# A nanobody against a gammaproteobacterial HNH endonuclease

Target, an HNH endonuclease from Gammaproteobacteria: MDAYGEVCAITGCNLPAVLEAAHIHPYKGTHTNVASNGLLLRADIHTLFDLGLIAIESDTMTVRVSPKLRGTDYSILDGSSLRLASKESQRASPEALDWHRSQCDWCA

Starting nanobody: QVQLQESGGGLVQAGGSLRLSCVASGRTSSINAYVWFRQAPGKERKFVAAIVYGLTRYAESVKGRFTISRDNAKNTVHLQMNSLKPEDTAVYYCHSVDLKTDAHYWGKGTQVTVSS

Backbone model:
């Protein structure tokens, strides 16, 4: 992880000790261990992402936050832009993001 | 402005149980996410469990054995550790973040040692 270019994709947190490489589509072999199937996330954000309470709209790369989190400090993230890897080939795959969003019961 | 203090560590035989506590004090009104990390000697600090507004996630290595819970009235988070293995030996750290200020808080850690 490059200290100058590696931050939480959703919050911008740059503390390596609390950042995790989260799979967008769950691990299913070596083909899912590519940068485009990963987001670098702060551990609390990773928790909400895996539980389907945060999702990404892939056509705009916009963060969406579940209505269950309304009134929390996390609601401030709703509508913010996903941070993109500097190399386009390492950026989150729209297909993986769409799959993840399809698992969320609050996403239309 | 927030202090975290862990307690409940110690020496235990494999198969035993420990209950860790993390007490938050200070300006805790905007602290709603708590994470336990652990660090074995010579290794990097690793995720163990998180609780975010009552929602939980566990590392695969502890799933089914550890339970994280929160007592909002006492600003305390617990980690119940059952069926302990020597591989669970580490210093356990409680962590929180204030989302509005991006301030990070860590406890000093509590040692857990599981003898074989």
């Amino acid at each position: 992880m490059d200290a100058y270019g590696e931050v939480c994709a959703i919050t911008g947190c740059n503390l390596p000790a609390v950042l995790e490489a989260a799979h967008i589509h769950p691990y299913k072999g070596t083909h899912t261990n590519v940068a485009s199937n990963g987001l670098l996330l702060r551990a609390d954000i990773h928790t909400l992402f895996d539980l389907g309470l945060i999702a990404i709209e892939s056509d705009t790369m916009t963060v969406r936050v579940s209505p269950k989190l309304r009134g929390t400090d996390y609601s401030i993230l709703d509508g913010s832009s996903l941070r993109l890897a500097s190399k386009e080939s390492q950026r989150a795959s729209p297909e993986a993001l769409d799959w993840h969003r399809s698992q969320c019961d609050w996403c239309a | 402005q927030v202090q975290l203090q862990e307690s409940g560590g110690g020496l235990v035989q494999a198969g035993g149980s420990l209950r860790l506590s993390c007490v938050a004090s200070g300006r805790t009104s905007s602290i709603n996410a708590y994470v336990w990390f652990r660090q074995a000697p010579g290794k990097e600090r690793k995720f163990v469990a998180a609780i975010v507004y009552g929602l939980t996630r566990y590392a695969e290595s502890v799933k089914g054995r550890f339970t994280i819970s929160r007592d909002n009235a006492k600003n305390t988070v617990h980690l119940q550790m059952n069926s302990l293995k020597p591989e669970d030996t580490a210093v356990y750290y409680c962590h929180s973040v204030d989302l509005k200020t991006d301030a990070h808080y860590w406890g000093k850690g509590t040692q857990v040692t599981v003898s074989s």

The site on the target includes a helical stretch from Ala43 to Leu51, the strand residues Glu20 and Arg42, a nonpolar patch of Leu15, Ala17 and Val18, and a segment from Leu69 to Ile76 that carries Asp73 and Tyr74. Numbering is sequential along each chain and follows no antibody scheme. All structures and binding outcomes here are computed, with no experiment behind them.

## CDR2 and the target's helical surface

The first candidate carries Arg57→Leu. The binder's arginine forms a salt bridge with target Glu20, hydrogen bonds to His46, Thr47 and the Ala43 backbone, and rests against Asp50. With this substitution, predicted binding weakens sharply. No reliable pose emerges, probably because leucine can replace none of those polar bonds. The starting design remains the current lead.

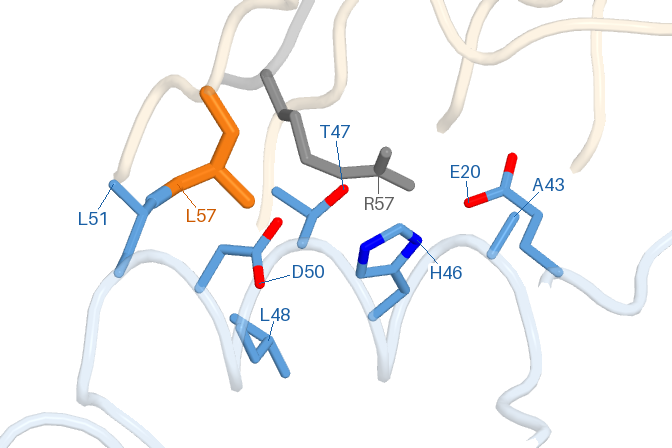
Arg57→Leu near target Glu20, His46 and Thr47, with the old side chain gray, the new one orange and target residues blue. These views use one predicted model apiece and draw its polar contacts as dashes; some don't hold up in repeat predictions, and the text doesn't count them.

Next is Ala50→Leu, at a binder alanine that only grazes target Thr47. Relative to the current lead, this candidate is predicted to bind far worse. It cannot be placed on the target with confidence, which suggests there is too little room here for leucine.

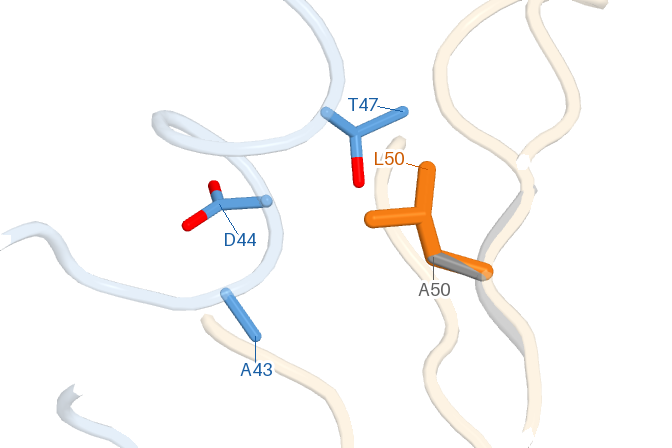
Ala50→Leu laid onto the earlier pose, beside target Ala43, Asp44 and Thr47.

Tyr53→Val replaces a binder ring lying against target Thr72 and Tyr74. Predicted binding after the substitution is better than that of the current lead, and Val53 is carried forward. Valine touches the same residues, so the contacts alone do not explain the gain; a compact side chain may simply fit more easily.

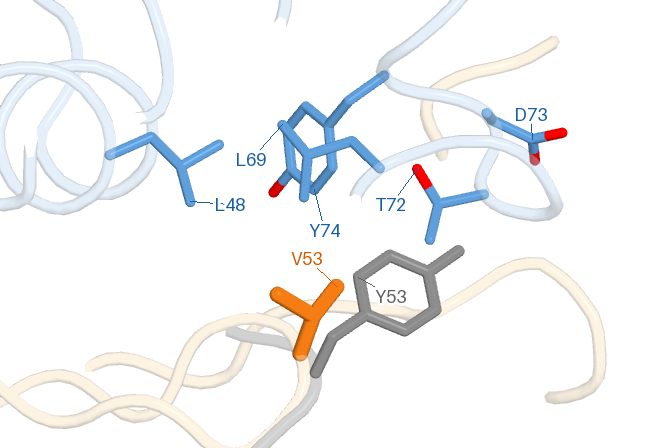
Tyr53→Val with target Leu69, Thr72 and Tyr74.

## CDR1 and CDR3 around target Tyr74

In CDR1, Asn32→Ile changes a residue that leans on target Tyr74. With isoleucine, modelled binding holds steady, and the current lead stays. Ile32 reaches both Thr72 and Tyr74, but binder Ala33 loses target Asp44 and binder Val53 loses Thr72, so the changes may cancel.

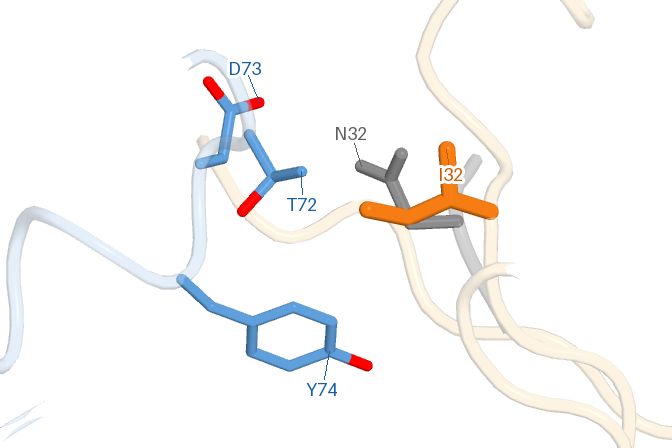
Asn32→Ile beside target Thr72, Asp73 and Tyr74.

In CDR3, Leu99→Val shortens a side chain that contacts target Asp73 and Tyr74. Relative to the current lead, the candidate is expected to bind better, and it takes over. Valine keeps both contacts, while binder Asp98 comes close to the like-charged Asp73. Neither observation accounts for the improvement, though the shorter side chain may let the loop sit closer.

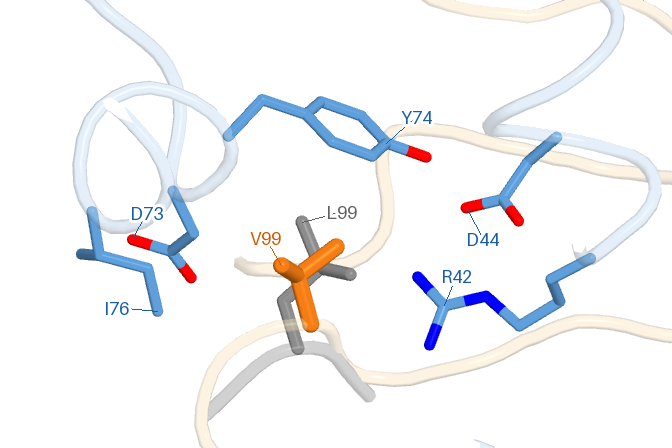
Leu99→Val with target Asp73, Tyr74 and Ile76.

Ala33→Ser adds a hydroxyl to a CDR1 residue resting on target Asp44. Computed binding afterwards is on par with that of the current lead, which is retained. Serine trades that contact for a hydrogen bond to Tyr74. Binder Asn32 also gains Tyr74 while Val53 loses target Leu69, apparently an even exchange.

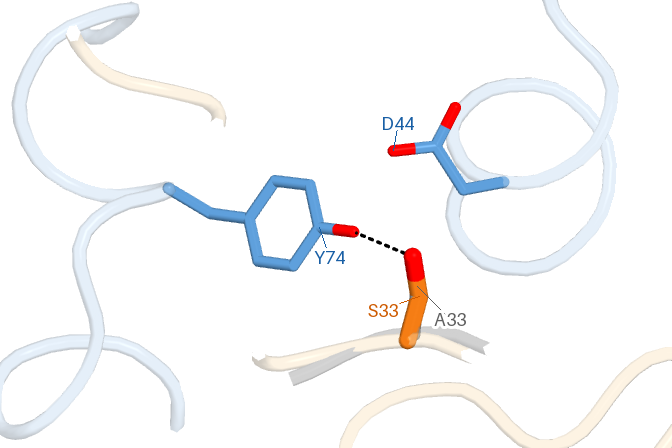
Ala33→Ser with target Asp44 and Tyr74.

## The target's charges at Glu20, Arg42 and Asp73

Arg57→His alters the CDR2 residue that bonds to target Glu20, Ala43, His46 and Thr47. With histidine, predicted binding weakens greatly. His57 still touches His46 and hydrogen bonds to Thr47 and Asp50, but the Glu20 salt bridge and Ala43 backbone bond are gone. Taken with the leucine result, this suggests that the position needs arginine's reach and charge.

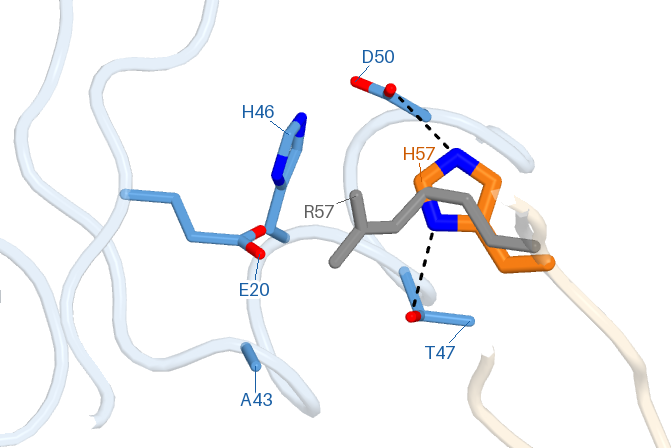
Arg57→His among target Glu20, His46, Thr47 and Asp50.

Asn32→His, Ala33→Ser and Asp102→Gln come together. In the current lead, Asn32 touches target Thr72, Ala33 touches Asp44, and Asp102 in CDR3 forms a salt bridge with Arg42. Relative to that design, the candidate is predicted to bind better, and all three substitutions are kept.

His32 lies along target Thr72, Asp73 and Tyr74, bonding to both the side chain and backbone of Asp73. Ser33 stays on Asp44, and Gln102 hydrogen bonds to Arg42 and the Thr11 backbone. Binder Ser30 gains a bond to Asp73, and Asp98 no longer sits near that acid. Since Ser33 alone makes little difference, the new bonds at 32 or 102 are the likelier cause, but their shares cannot be separated.

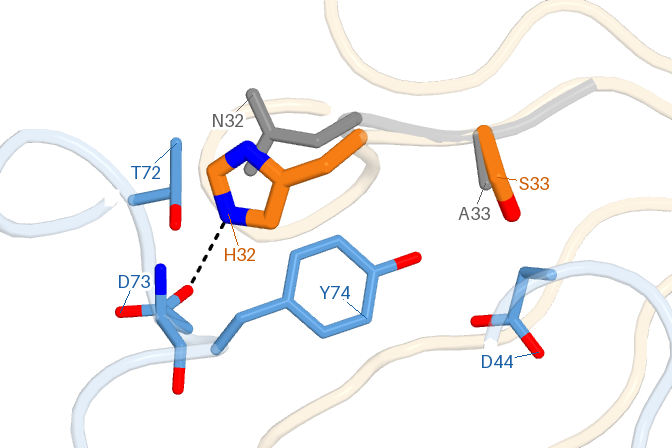
Asn32→His and Ala33→Ser with target Asp44, Thr72, Asp73 and Tyr74.

Lys100→Arg exchanges a CDR3 residue that already has a salt bridge to target Asp73. Modelled binding after the exchange matches that of the current lead, so lysine stays. Arginine keeps the bridge and adds contact with Ile76; either positive side chain seems to serve.

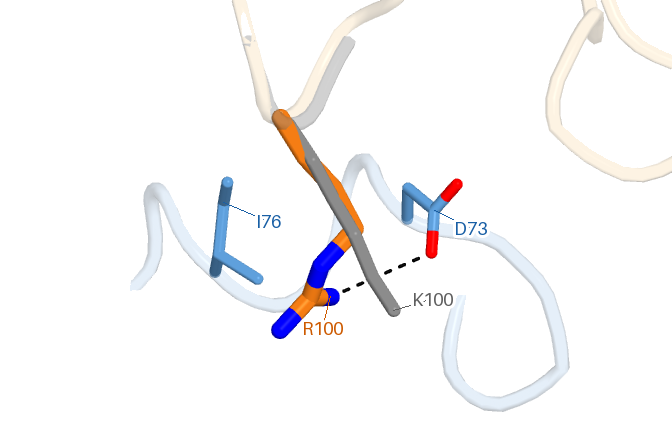
Lys100→Arg beside target Asp73 and Ile76.

Another candidate combines Ser30→Arg, Asp98→Arg and Lys100→Arg. Binder Ser30 hydrogen bonds to target Asp73, Lys100 pairs with its charge, and Asp98 has no consistent partner. With these substitutions, predicted binding improves, and the candidate becomes the current lead.

Arg30 and Arg100 both form salt bridges with Asp73, although His32 loses its bond to that side chain. Arg98 makes no lasting contact. As Arg100 alone is neutral, the gain plausibly involves the added bridge, the charge reversal at 98, or both.

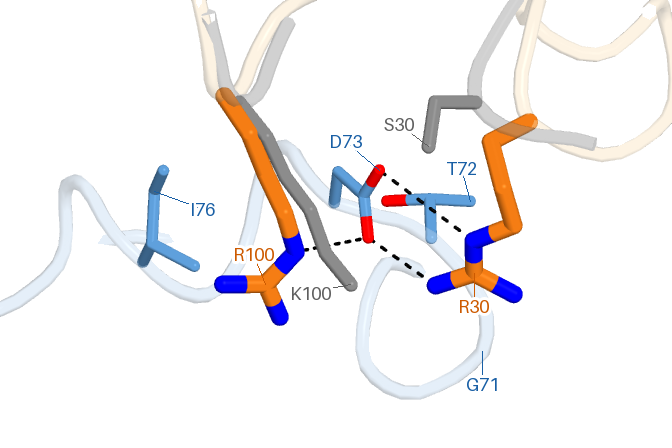
Lys100→Arg and Ser30→Arg with target Thr72, Asp73 and Ile76.

## The loops over target Arg42, Asp44 and Asp73

Ser33→Lys and Val52→Ala are tried with Arg30→Tyr. Binder Ser33 only brushes target Asp44 and Tyr74, Val52 nestles among Asp44, Thr47, Leu48 and Tyr74, and Arg30 pairs with Asp73. Relative to the current lead, the candidate is expected to bind far worse. It yields no dependable pose. Crowding by lysine, a cavity at 52 and the lost salt bridge are all possible causes.

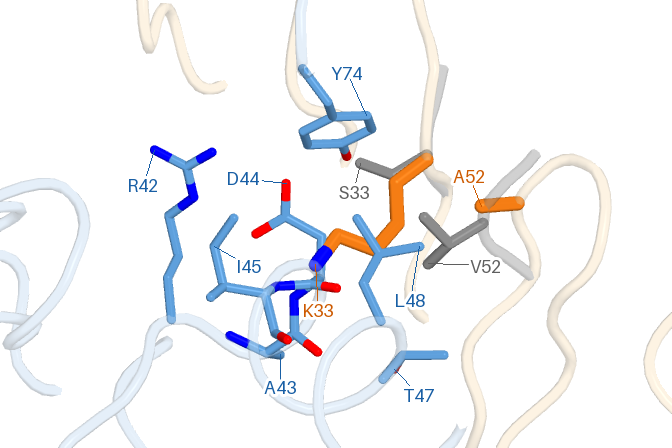
Val52→Ala and Ser33→Lys laid onto the earlier pose, near target Asp44, Thr47, Leu48 and Tyr74.

The next set is Thr56→Ser, Arg100→Gln and Gln102→Tyr. Binder Thr56 skims target Leu51, Arg100 engages Asp73 and Ile76, and Gln102 touches Cys13 while bonding to Thr11 and Arg42. Predicted binding after these substitutions is far worse than that of the current lead. Ser56 behaves much as threonine does, but Gln100 loses the salt bridge, and Tyr102 retains only Thr11. Those losses probably outweigh the gains elsewhere, which include a bond from binder Ser33 to target Tyr74.

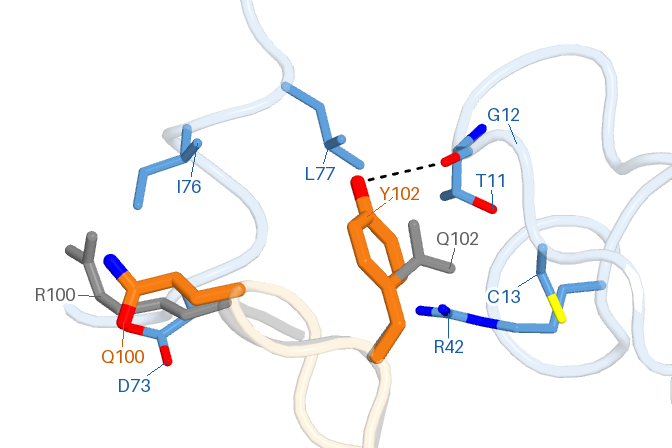
Gln102→Tyr and Arg100→Gln with target Thr11, Cys13, Arg42 and Asp73.

Ser33→Pro and Val99→Asn are also tried with Arg100→Gln. Beforehand, binder Ser33 lightly touches target Asp44 and Tyr74, Val99 sits against Asp73, Tyr74 and Ile76, and Arg100 bridges to Asp73. With this set, computed binding weakens, and the current lead stands. Pro33 rests on Asp44 and Tyr74, Asn99 bonds to Arg42, and the binder backbone at 99 and 100 bonds to Asp73. However, the salt bridges from both 30 and 100 disappear, and the new hydrogen bonds apparently do not compensate.

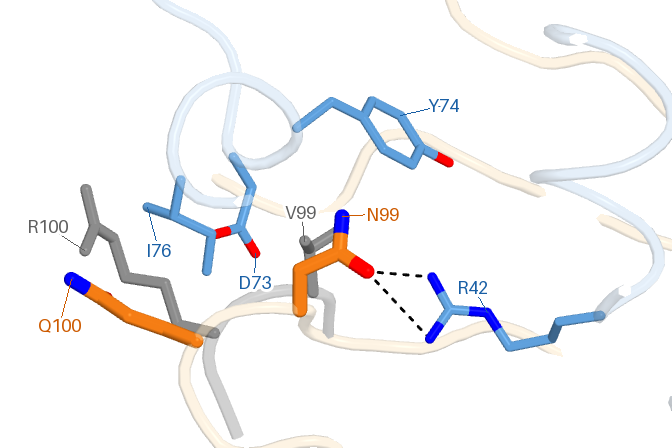
Val99→Asn and Arg100→Gln with target Arg42, Asp73, Tyr74 and Ile76.

## CDR2 and the leucines around target Leu69

Arg30→Tyr now accompanies Val53→Ile and Leu55→Trp. Binder Arg30 pairs with target Asp73, Val53 touches target Leu69 and Tyr74, and Leu55 meets target Leu51 and Leu53. Relative to the current lead, the candidate is predicted to bind far worse. Its placement is too uncertain to show contacts, but tryptophan's bulk and the lost charge are plausible causes.

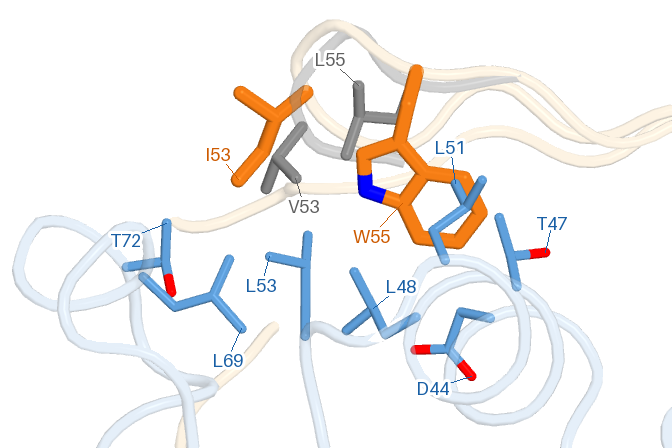
Leu55→Trp and Val53→Ile laid onto the earlier pose, near target Leu48, Leu51, Leu53 and Leu69.

Val53→Ile alone slightly enlarges the binder residue facing target Leu69 and Tyr74. Predicted binding is on par with that of the current lead, so valine stays. Isoleucine keeps Leu69 and swaps Tyr74 for Leu48. This tolerance points to Tyr30, Trp55 or the combination as the previous candidate's problem.

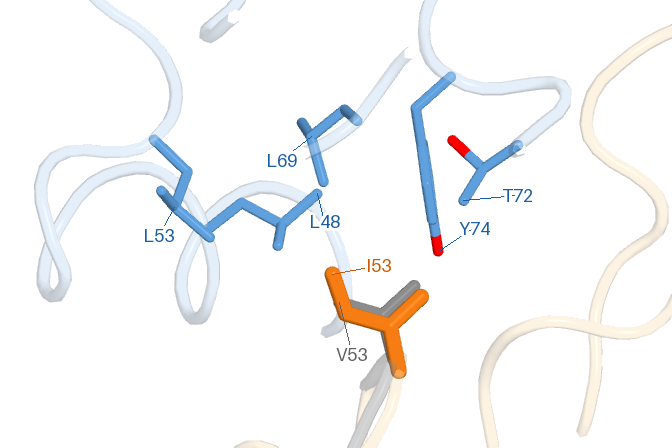
Val53→Ile with target Leu48, Leu69 and Tyr74.

His32→Asn, Val53→Trp and Val97→Thr span all three binder loops. His32 lies along target Thr72 to Tyr74 and bonds to the Asp73 backbone, Val53 meets Leu69 and Tyr74, and Val97 touches Arg42. With these substitutions, modelled binding weakens severely. Asn32 loses Asp73, Trp53 leaves Tyr74 to lie against Lys68, Leu69 and Thr72, and Thr97 keeps Arg42. Binder Arg100, Gln102 and Trp106 also lose contacts. The large ring may shift the whole nanobody, though no single substitution is isolated.

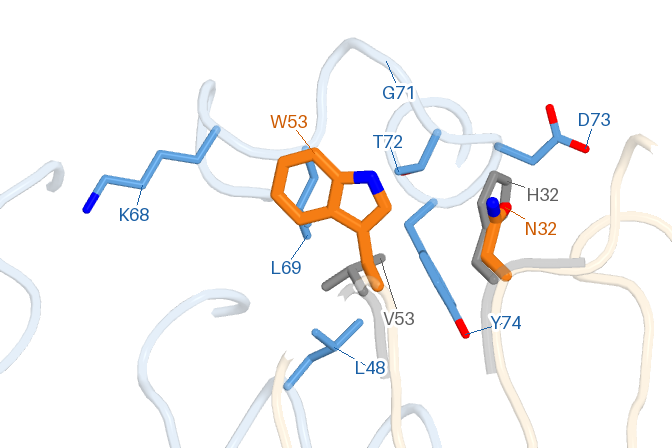
His32→Asn and Val53→Trp with target Lys68, Leu69, Thr72, Asp73 and Tyr74.

## The whole interface

The best design carries Ser30→Arg, Asn32→His, Ala33→Ser, Tyr53→Val, Asp98→Arg, Leu99→Val, Lys100→Arg and Asp102→Gln. It has a confidently modelled interface and is predicted to bind far better than the start.

Final nanobody: QVQLQESGGGLVQAGGSLRLSCVASGRTSRIHSYVWFRQAPGKERKFVAAIVVGLTRYAESVKGRFTISRDNAKNTVHLQMNSLKPEDTAVYYCHSVRVRTQAHYWGKGTQVTVSS

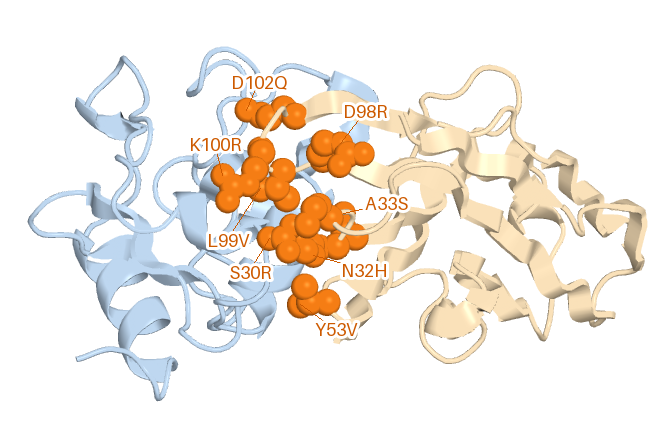
The final complex, with the target pale blue, the binder pale orange and side chains that differ from the start as orange spheres.

The predictions favor a binder with arginine at 57, reaching target Glu20 and the nearby helix, and positive side chains at 30 and 100 around target Asp73. They also favor His32 against the Asp73 backbone and Gln102 between Thr11 and Arg42, although support for the choices at 30, 32, 100 and 102 comes from combined substitutions.

For nonpolar contacts, they favor compact binder residues: alanine at 50, valine or isoleucine at 53, and valine at 99. Binder Val52 and Leu55 meet the target's leucines, while Phe37, His95, His104 and Trp106 cover the patch around target Val18, where no alternatives are tested. The clearest things to avoid are replacing Arg57 and adding bulk at 50. Less certainly, the predictions also argue against large rings at 53 or 55 and against removing positive charge near Asp73.